User: The target is the catalytic subunit of bacterial molybdopterin synthase: MSMRVDQGPLVTADIIAPLDNDRCGALLVFEGRVRNHNEGRDVLGLEYEVYVPLAVKEGQVIIDEARQRWPVGGIACVHASGKLDIGDIAVVVAVASAHRDAGFAACRYVIDEIKARLPIWKRERYASGETEWVNCQKPVRG

The starting design is a 65-residue minibinder: DDVILYFRFLLKRGDKEVRVWMFREKGKYGVLAILNNKPYTAEVSKEELIELARELRRIKKEVFR

Structure prediction before any mutation:
Amino acid sequence: MSMRVDQGPLVTADIIAPLDNDRCGALLVFEGRVRNHNEGRDVLGLEYEVYVPLAVKEGQVIIDEARQRWPVGGIACVHASGKLDIGDIAVVVAVASAHRDAGFAACRYVIDEIKARLPIWKRERYASGETEWVNCQKPVRG
Amino acid sequence: DDVILYFRFLLKRGDKEVRVWMFREKGKYGVLAILNNKPYTAEVSKEELIELARELRRIKKEVFR
Repeated sequence: MSMRVDQGPLVTADIIAPLDNDRCGALLVFEGRVRNHNEGRDVLGLEYEVYVPLAVKEGQVIIDEARQRWPVGGIACVHASGKLDIGDIAVVVAVASAHRDAGFAACRYVIDEIKARLPIWKRERYASGETEWVNCQKPVRG
Repeated sequence: DDVILYFRFLLKRGDKEVRVWMFREKGKYGVLAILNNKPYTAEVSKEELIELARELRRIKKEVFR
């Protein structure tokens, strides 16, 4: 019932299993998957990097905001870090709710805010063999 | 970990994006900036953090005019 960052591709079943559903008739799940897209170039894979302490703290703030706004039973959000292939699950938001309208609203809010607010970035590898990774693999300090 | 976020900034124009977090971690003030998926970090003083946040707010205002 918290924000996490896990290394490698996610498994939705493991993330939803601990949500308490005995009083909640709805389970709303969003999966963000690595897609082969775009702009005239095909993505072969991604690597996600995360500033983990800040991502976990801010992700929990977002979950708490959603629980204050909608009467849901529980929210889990997990974002992947590291190398992922096309089709892998990069983010899961799961909401257990007694009422589906609140569940949909909370789920939508959490994923939208995660994408807008968390310190998560990625590098893409393209079919041309190029990597459009930013070669800042260590912090730049002023 | 004891991390406190003080300021978050997002500016997006077309395919260009600037995202900034200003925070405190382990008693130090830090900046994480992501420019078109490229990360930069720096440790700063409290005074530098305050001035940077003010400058970013001012820039965002001018860009949207």

Where do they meet?

Advisor: The binder's strands cover target Y51, the helix carrying L54, and the stretch from R117 to W121. All structures and outcomes here are computed predictions, untested by experiment. Each mutant is compared with the working design, the best so far, and replaces it only by ranking higher.

User: What does R8Y do to the binder?

Advisor: R8, on strand 1, rests against the similarly charged target R117. Predicted binding is unchanged. Tyrosine keeps that contact and hydrogen-bonds to the target's A116 backbone, so the charge repulsion probably costs little.

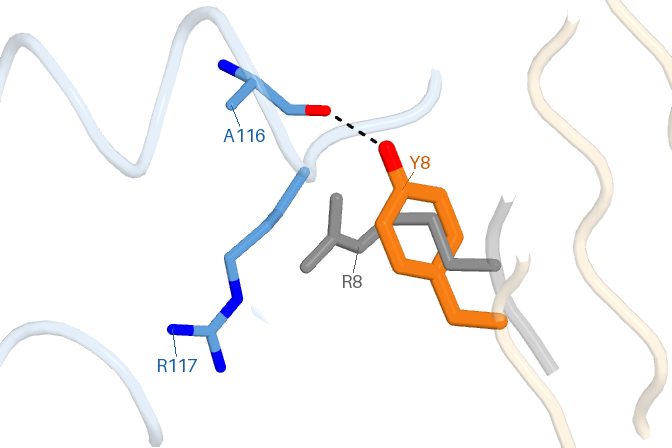
R8Y beside target A116 and R117, with the old side chain gray, the new orange and target residues blue. Dashes in these pictures mark polar contacts in a single prediction; a bond that most other predictions lack is treated as absent in the text.

User: And D1V?

Advisor: D1, in the opening loop, touches target P53. The mutant ranks about the same. Valine also touches P53, suggesting this contact needs no charge.

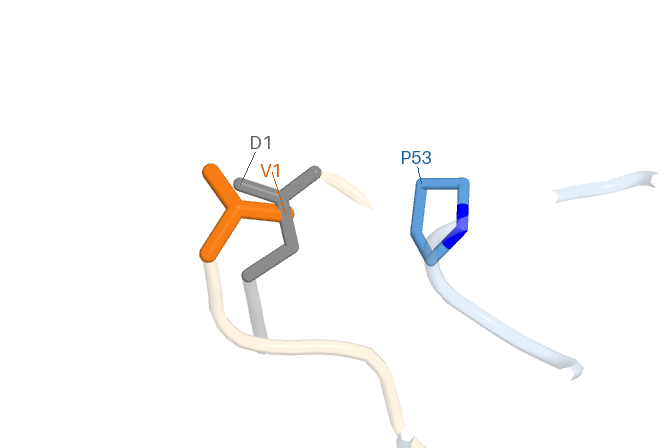
D1V beside target P53.

User: What about K38V?

Advisor: K38, on strand 4, lies against target V134 and C136. The prediction comes out level. Valine loses both contacts, so they seem dispensable, though new packing by binder L32 may compensate.

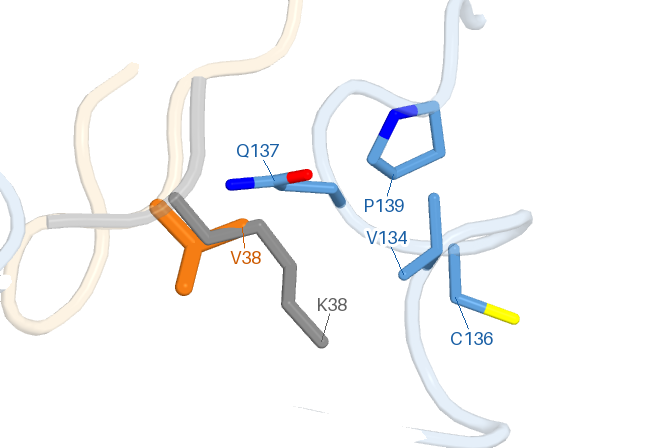
K38V with target V134, C136, Q137 and P139.

User: How does I34M fare?

Advisor: I34, on strand 3, meets target W121. This swap is predicted to weaken binding. Methionine still reaches W121, but binder R19 loses its hydrogen bond to the target's I120 backbone. The longer, more flexible side chain may fit less well.

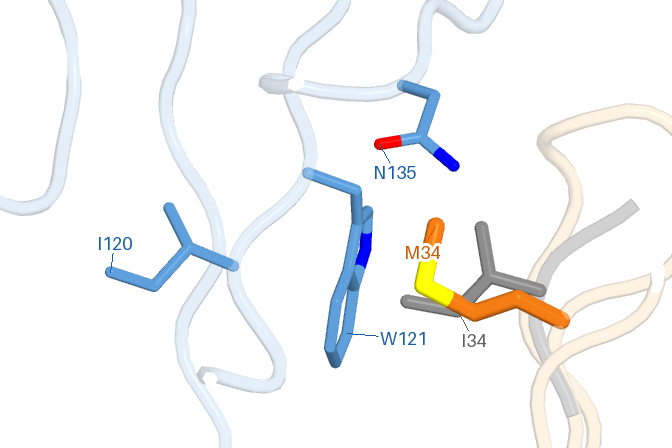
I34M with target I120, W121 and N135.

User: What about E25K with P39L?

Advisor: E25, on strand 2, hydrogen-bonds to target Y51, while P39, on strand 4, touches target W121 and C136. The mutant ranks far lower. Its placement is too uncertain to read contacts from, and the charge reversal, the loss of proline or both could be responsible.

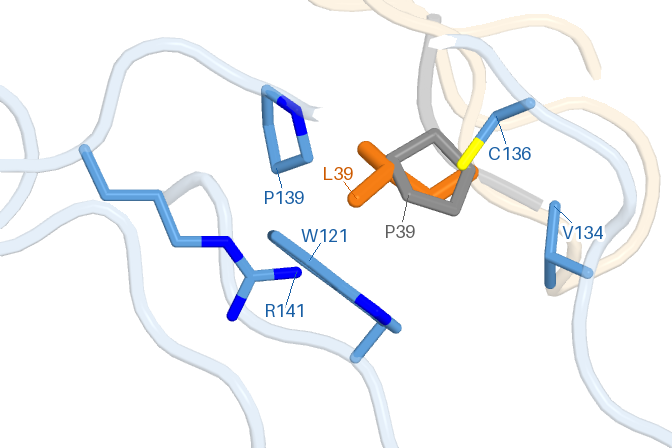
P39L with target W121, V134, C136, P139 and R141.

User: And I34L?

Advisor: This again replaces the isoleucine against target W121. Predicted binding is improved, and the mutant becomes the working design. Leucine keeps the contact, binder L32 joins it, and binder R19 trades the target's I120 backbone for that of A116. Leucine's branching may suit the indole ring better than either isoleucine's or methionine's shape.

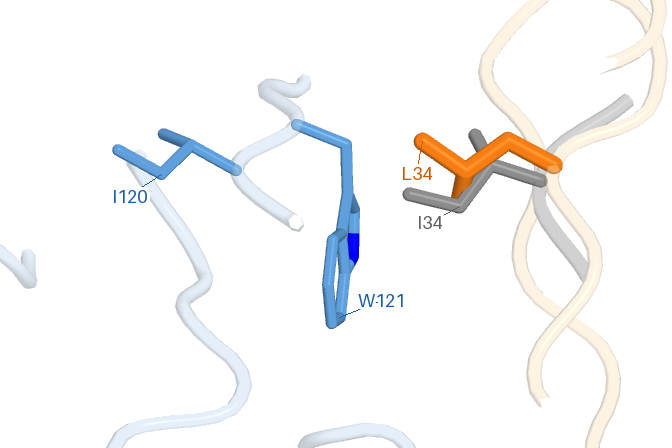
I34L beside target I120 and W121.

User: What does P39R do?

Advisor: P39 now touches only target W121. The mutant comes out behind in the prediction. Arginine keeps W121 and forms a salt bridge with target E49, but the binder shifts, losing contacts with target K57 and A116. Proline's compact ring may help seat this strand.

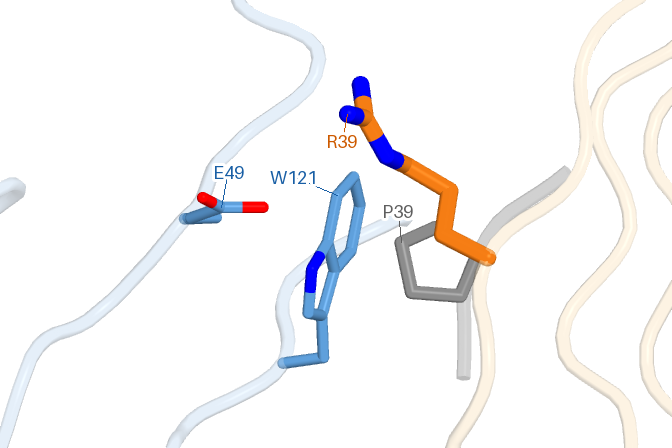
P39R with target E49 and W121, the old binder overlaid on the new pose.

User: And F23G?

Advisor: F23, on strand 2, lies against target Y51 and L54. Predicted binding is reduced. Glycine reaches neither, probably leaving a hydrophobic gap, and may also loosen the strand.

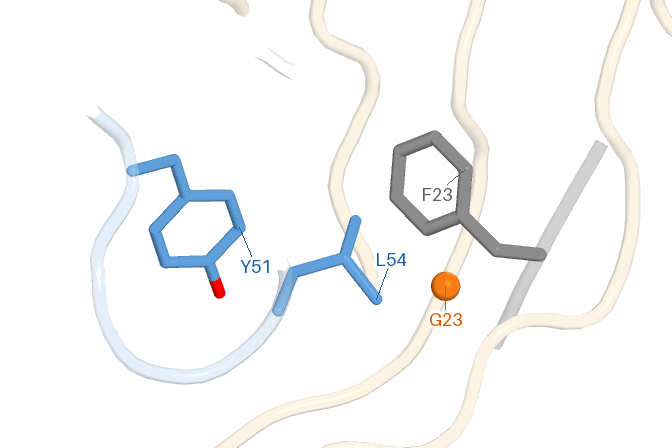
F23G beside target Y51 and L54.

User: What happens with R19S and L34M together?

Advisor: R19, on strand 2, hydrogen-bonds to the target backbone at A116 and L118, and L34 meets target W121. The pair comes out far behind in the prediction. Methionine keeps W121, serine makes no lasting contact, and the binder moves. Serine is probably too short, but methionine is already suspect here, so neither swap takes sole blame.

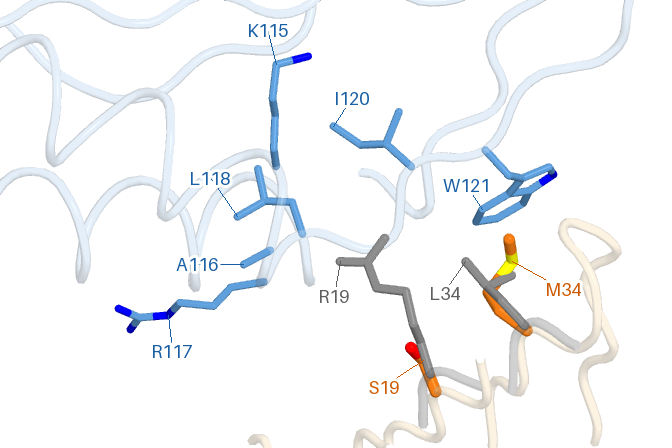
R19S and L34M with target K115 to L118, I120 and W121.

User: How about E25D with G30K?

Advisor: E25 touches and hydrogen-bonds to target Y51, while G30, on strand 3, has no stable target contact. The pair is predicted to strengthen binding and joins the working design. Aspartate keeps glutamate's contacts and lysine adds a hydrogen bond to Y51, though binder L32 leaves that ring. Extra polar contact may help, but this mutant cannot separate the swaps.

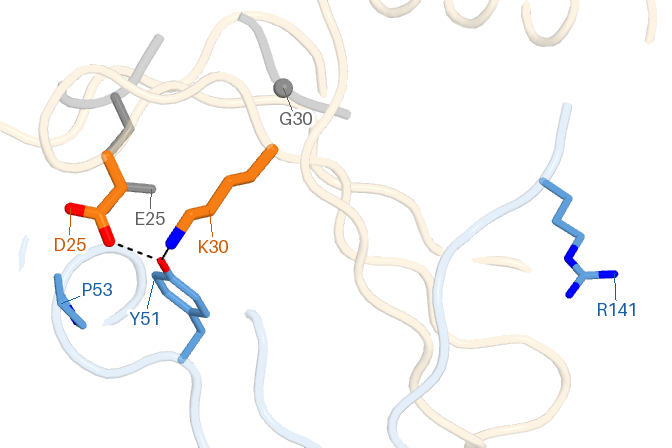
E25D and G30K with target Y51, P53 and R141.

User: What does Y6I do?

Advisor: Y6, on strand 1, does not consistently touch the target. The ranking holds about steady. Isoleucine makes no lasting contact either, which likely explains it.

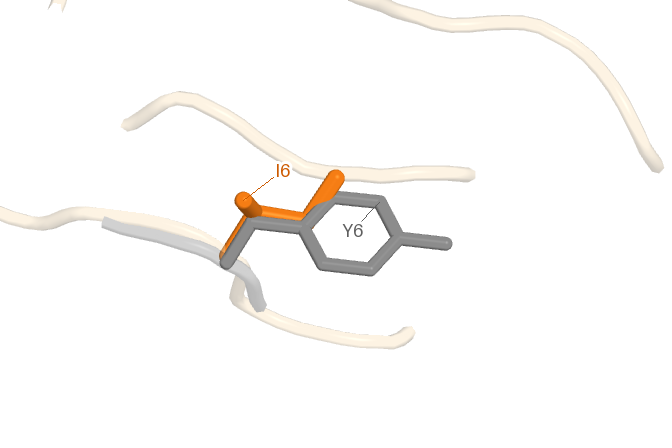
Y6I, the old binder overlaid on the new pose, with no target residue nearby.

User: And V18I?

Advisor: V18, on strand 2, lies outside the interface. Predicted binding is unchanged. Isoleucine stays outside too, its extra bulk apparently tolerated.

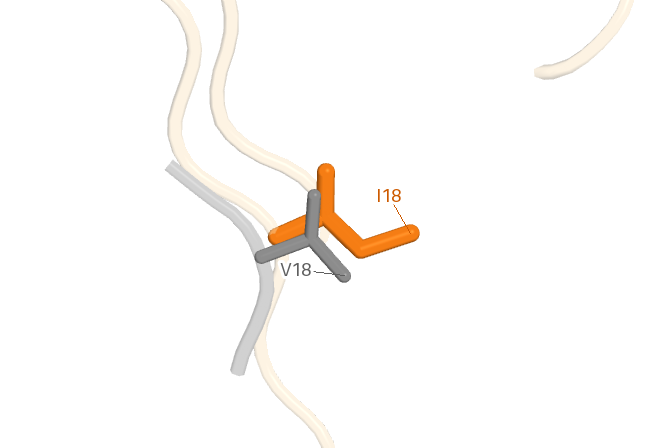
V18I, with no target residue close enough to draw.

User: What about R19K with Y40H?

Advisor: R19 now hydrogen-bonds to the target backbone at K115, A116 and L118, and Y40, on strand 4, touches target K138. The mutant ranks about level. Lysine keeps only the K115 bond, histidine loses contact, and binder N37 meets target W121. A long, positive side chain may be enough at 19.

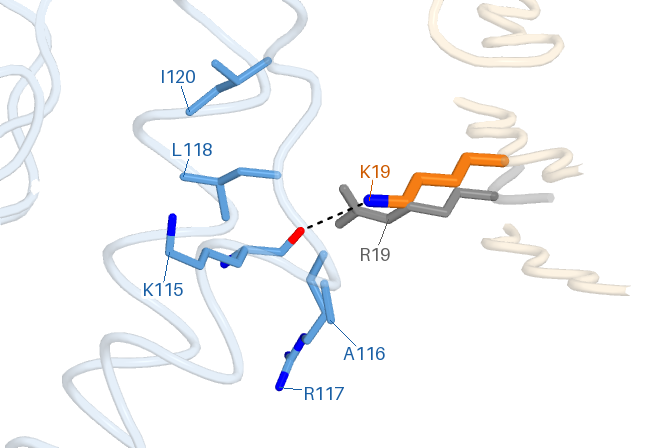
R19K with target K115 to L118 and I120.

User: And Y6I with E43I?

Advisor: Neither Y6 nor E43, on strand 4, holds on to the target. The prediction shows no real change. The isoleucines also lack stable contacts, and binder V3 gains packing against target K57 to no evident effect.

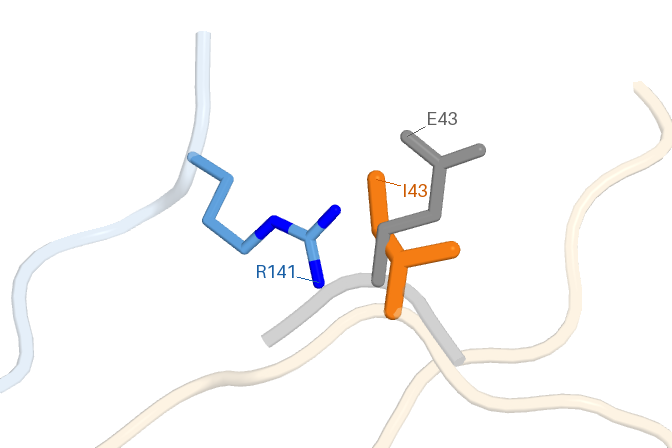
E43I near target R141.

User: What does D25E do?

Advisor: D25 touches and hydrogen-bonds to target Y51. Predicted binding is unchanged. Glutamate keeps both contacts and reaches target P53, while binder K30 loses its Y51 bond. Since either acid serves, G30K probably accounts for the earlier gain, though its hydrogen bond alone does not explain why.

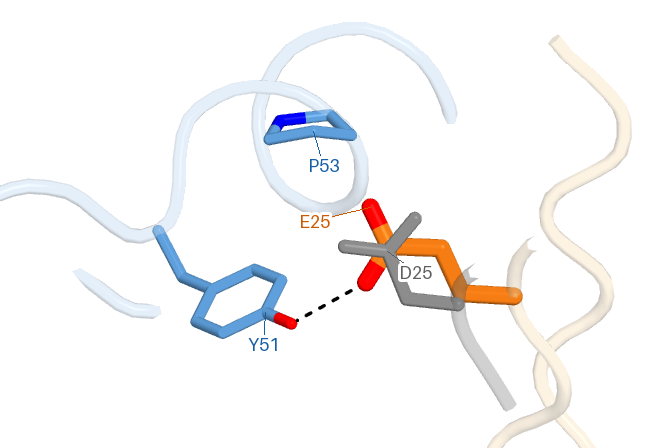
D25E beside target Y51 and P53.

User: And D25E with T41L?

Advisor: D25 sits against target Y51, and T41, on strand 4, only grazes target V140. This mutant comes out even in the prediction. Glutamate again reaches target P53 and leucine meets Y51, so more packing here seems to add little.

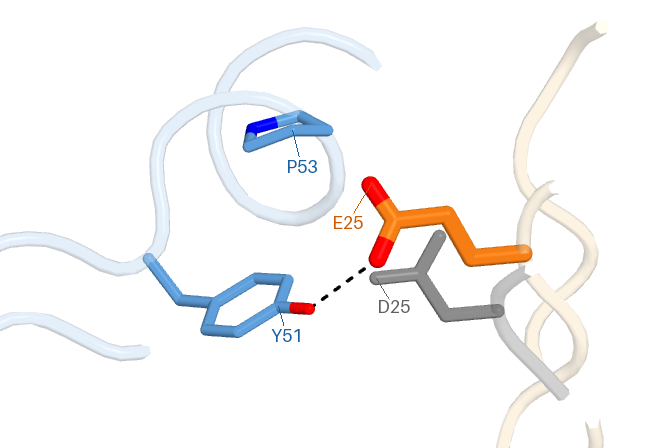
D25E in the double mutant, with target Y51 and P53.

User: What about R13K?

Advisor: R13, on strand 1, has no regular partner on the target. The mutant ranks about the same, probably because lysine keeps the charge and also stays clear.

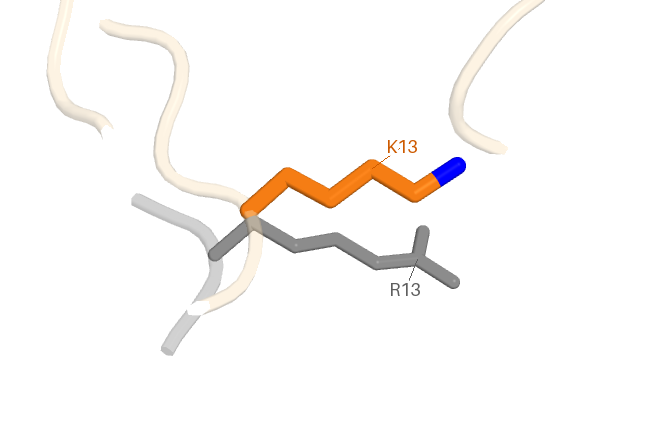
R13K, with no target residue in range.

User: Which design is best overall?

Advisor: The working design with E25D, G30K and I34L: DDVILYFRFLLKRGDKEVRVWMFRDKGKYKVLALLNNKPYTAEVSKEELIELARELRRIKKEVFR

It ranks far higher than the start, with a confidently predicted interface.

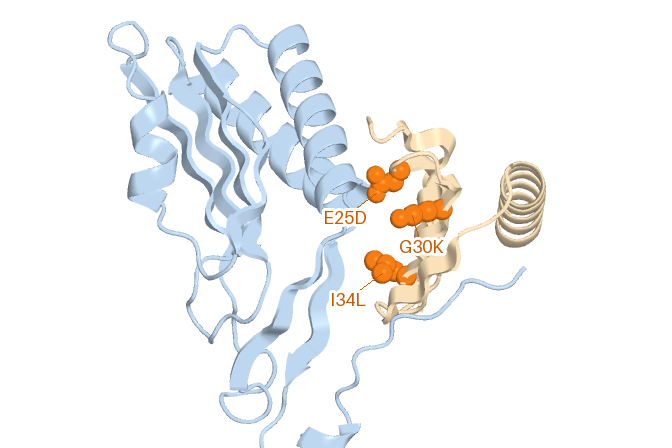
The final complex, target pale blue and binder pale orange, with changed side chains as orange spheres.

User: What does this target want from a binder?

Advisor: The predictions favor a hydrophobic sheet face, with binder F23 against target Y51 and L54, and binder L32, L34 and P39 around target W121. Leucine is preferred at 34. Binder V3, L5 and W21 also cover target L54, with W21 extending to R117 through P119, though no swap tests them.

Around that core, they favor arginine or perhaps lysine at binder 19 to reach the target backbone, and either acid at 25 with lysine at 30 near target Y51. Binder positions 1, 8 and 38 tolerate the swaps tried. The predictions disfavor glycine at 23, methionine at 34 and arginine at 39, despite its salt bridge, and most of all the pairs E25K with P39L and R19S with L34M.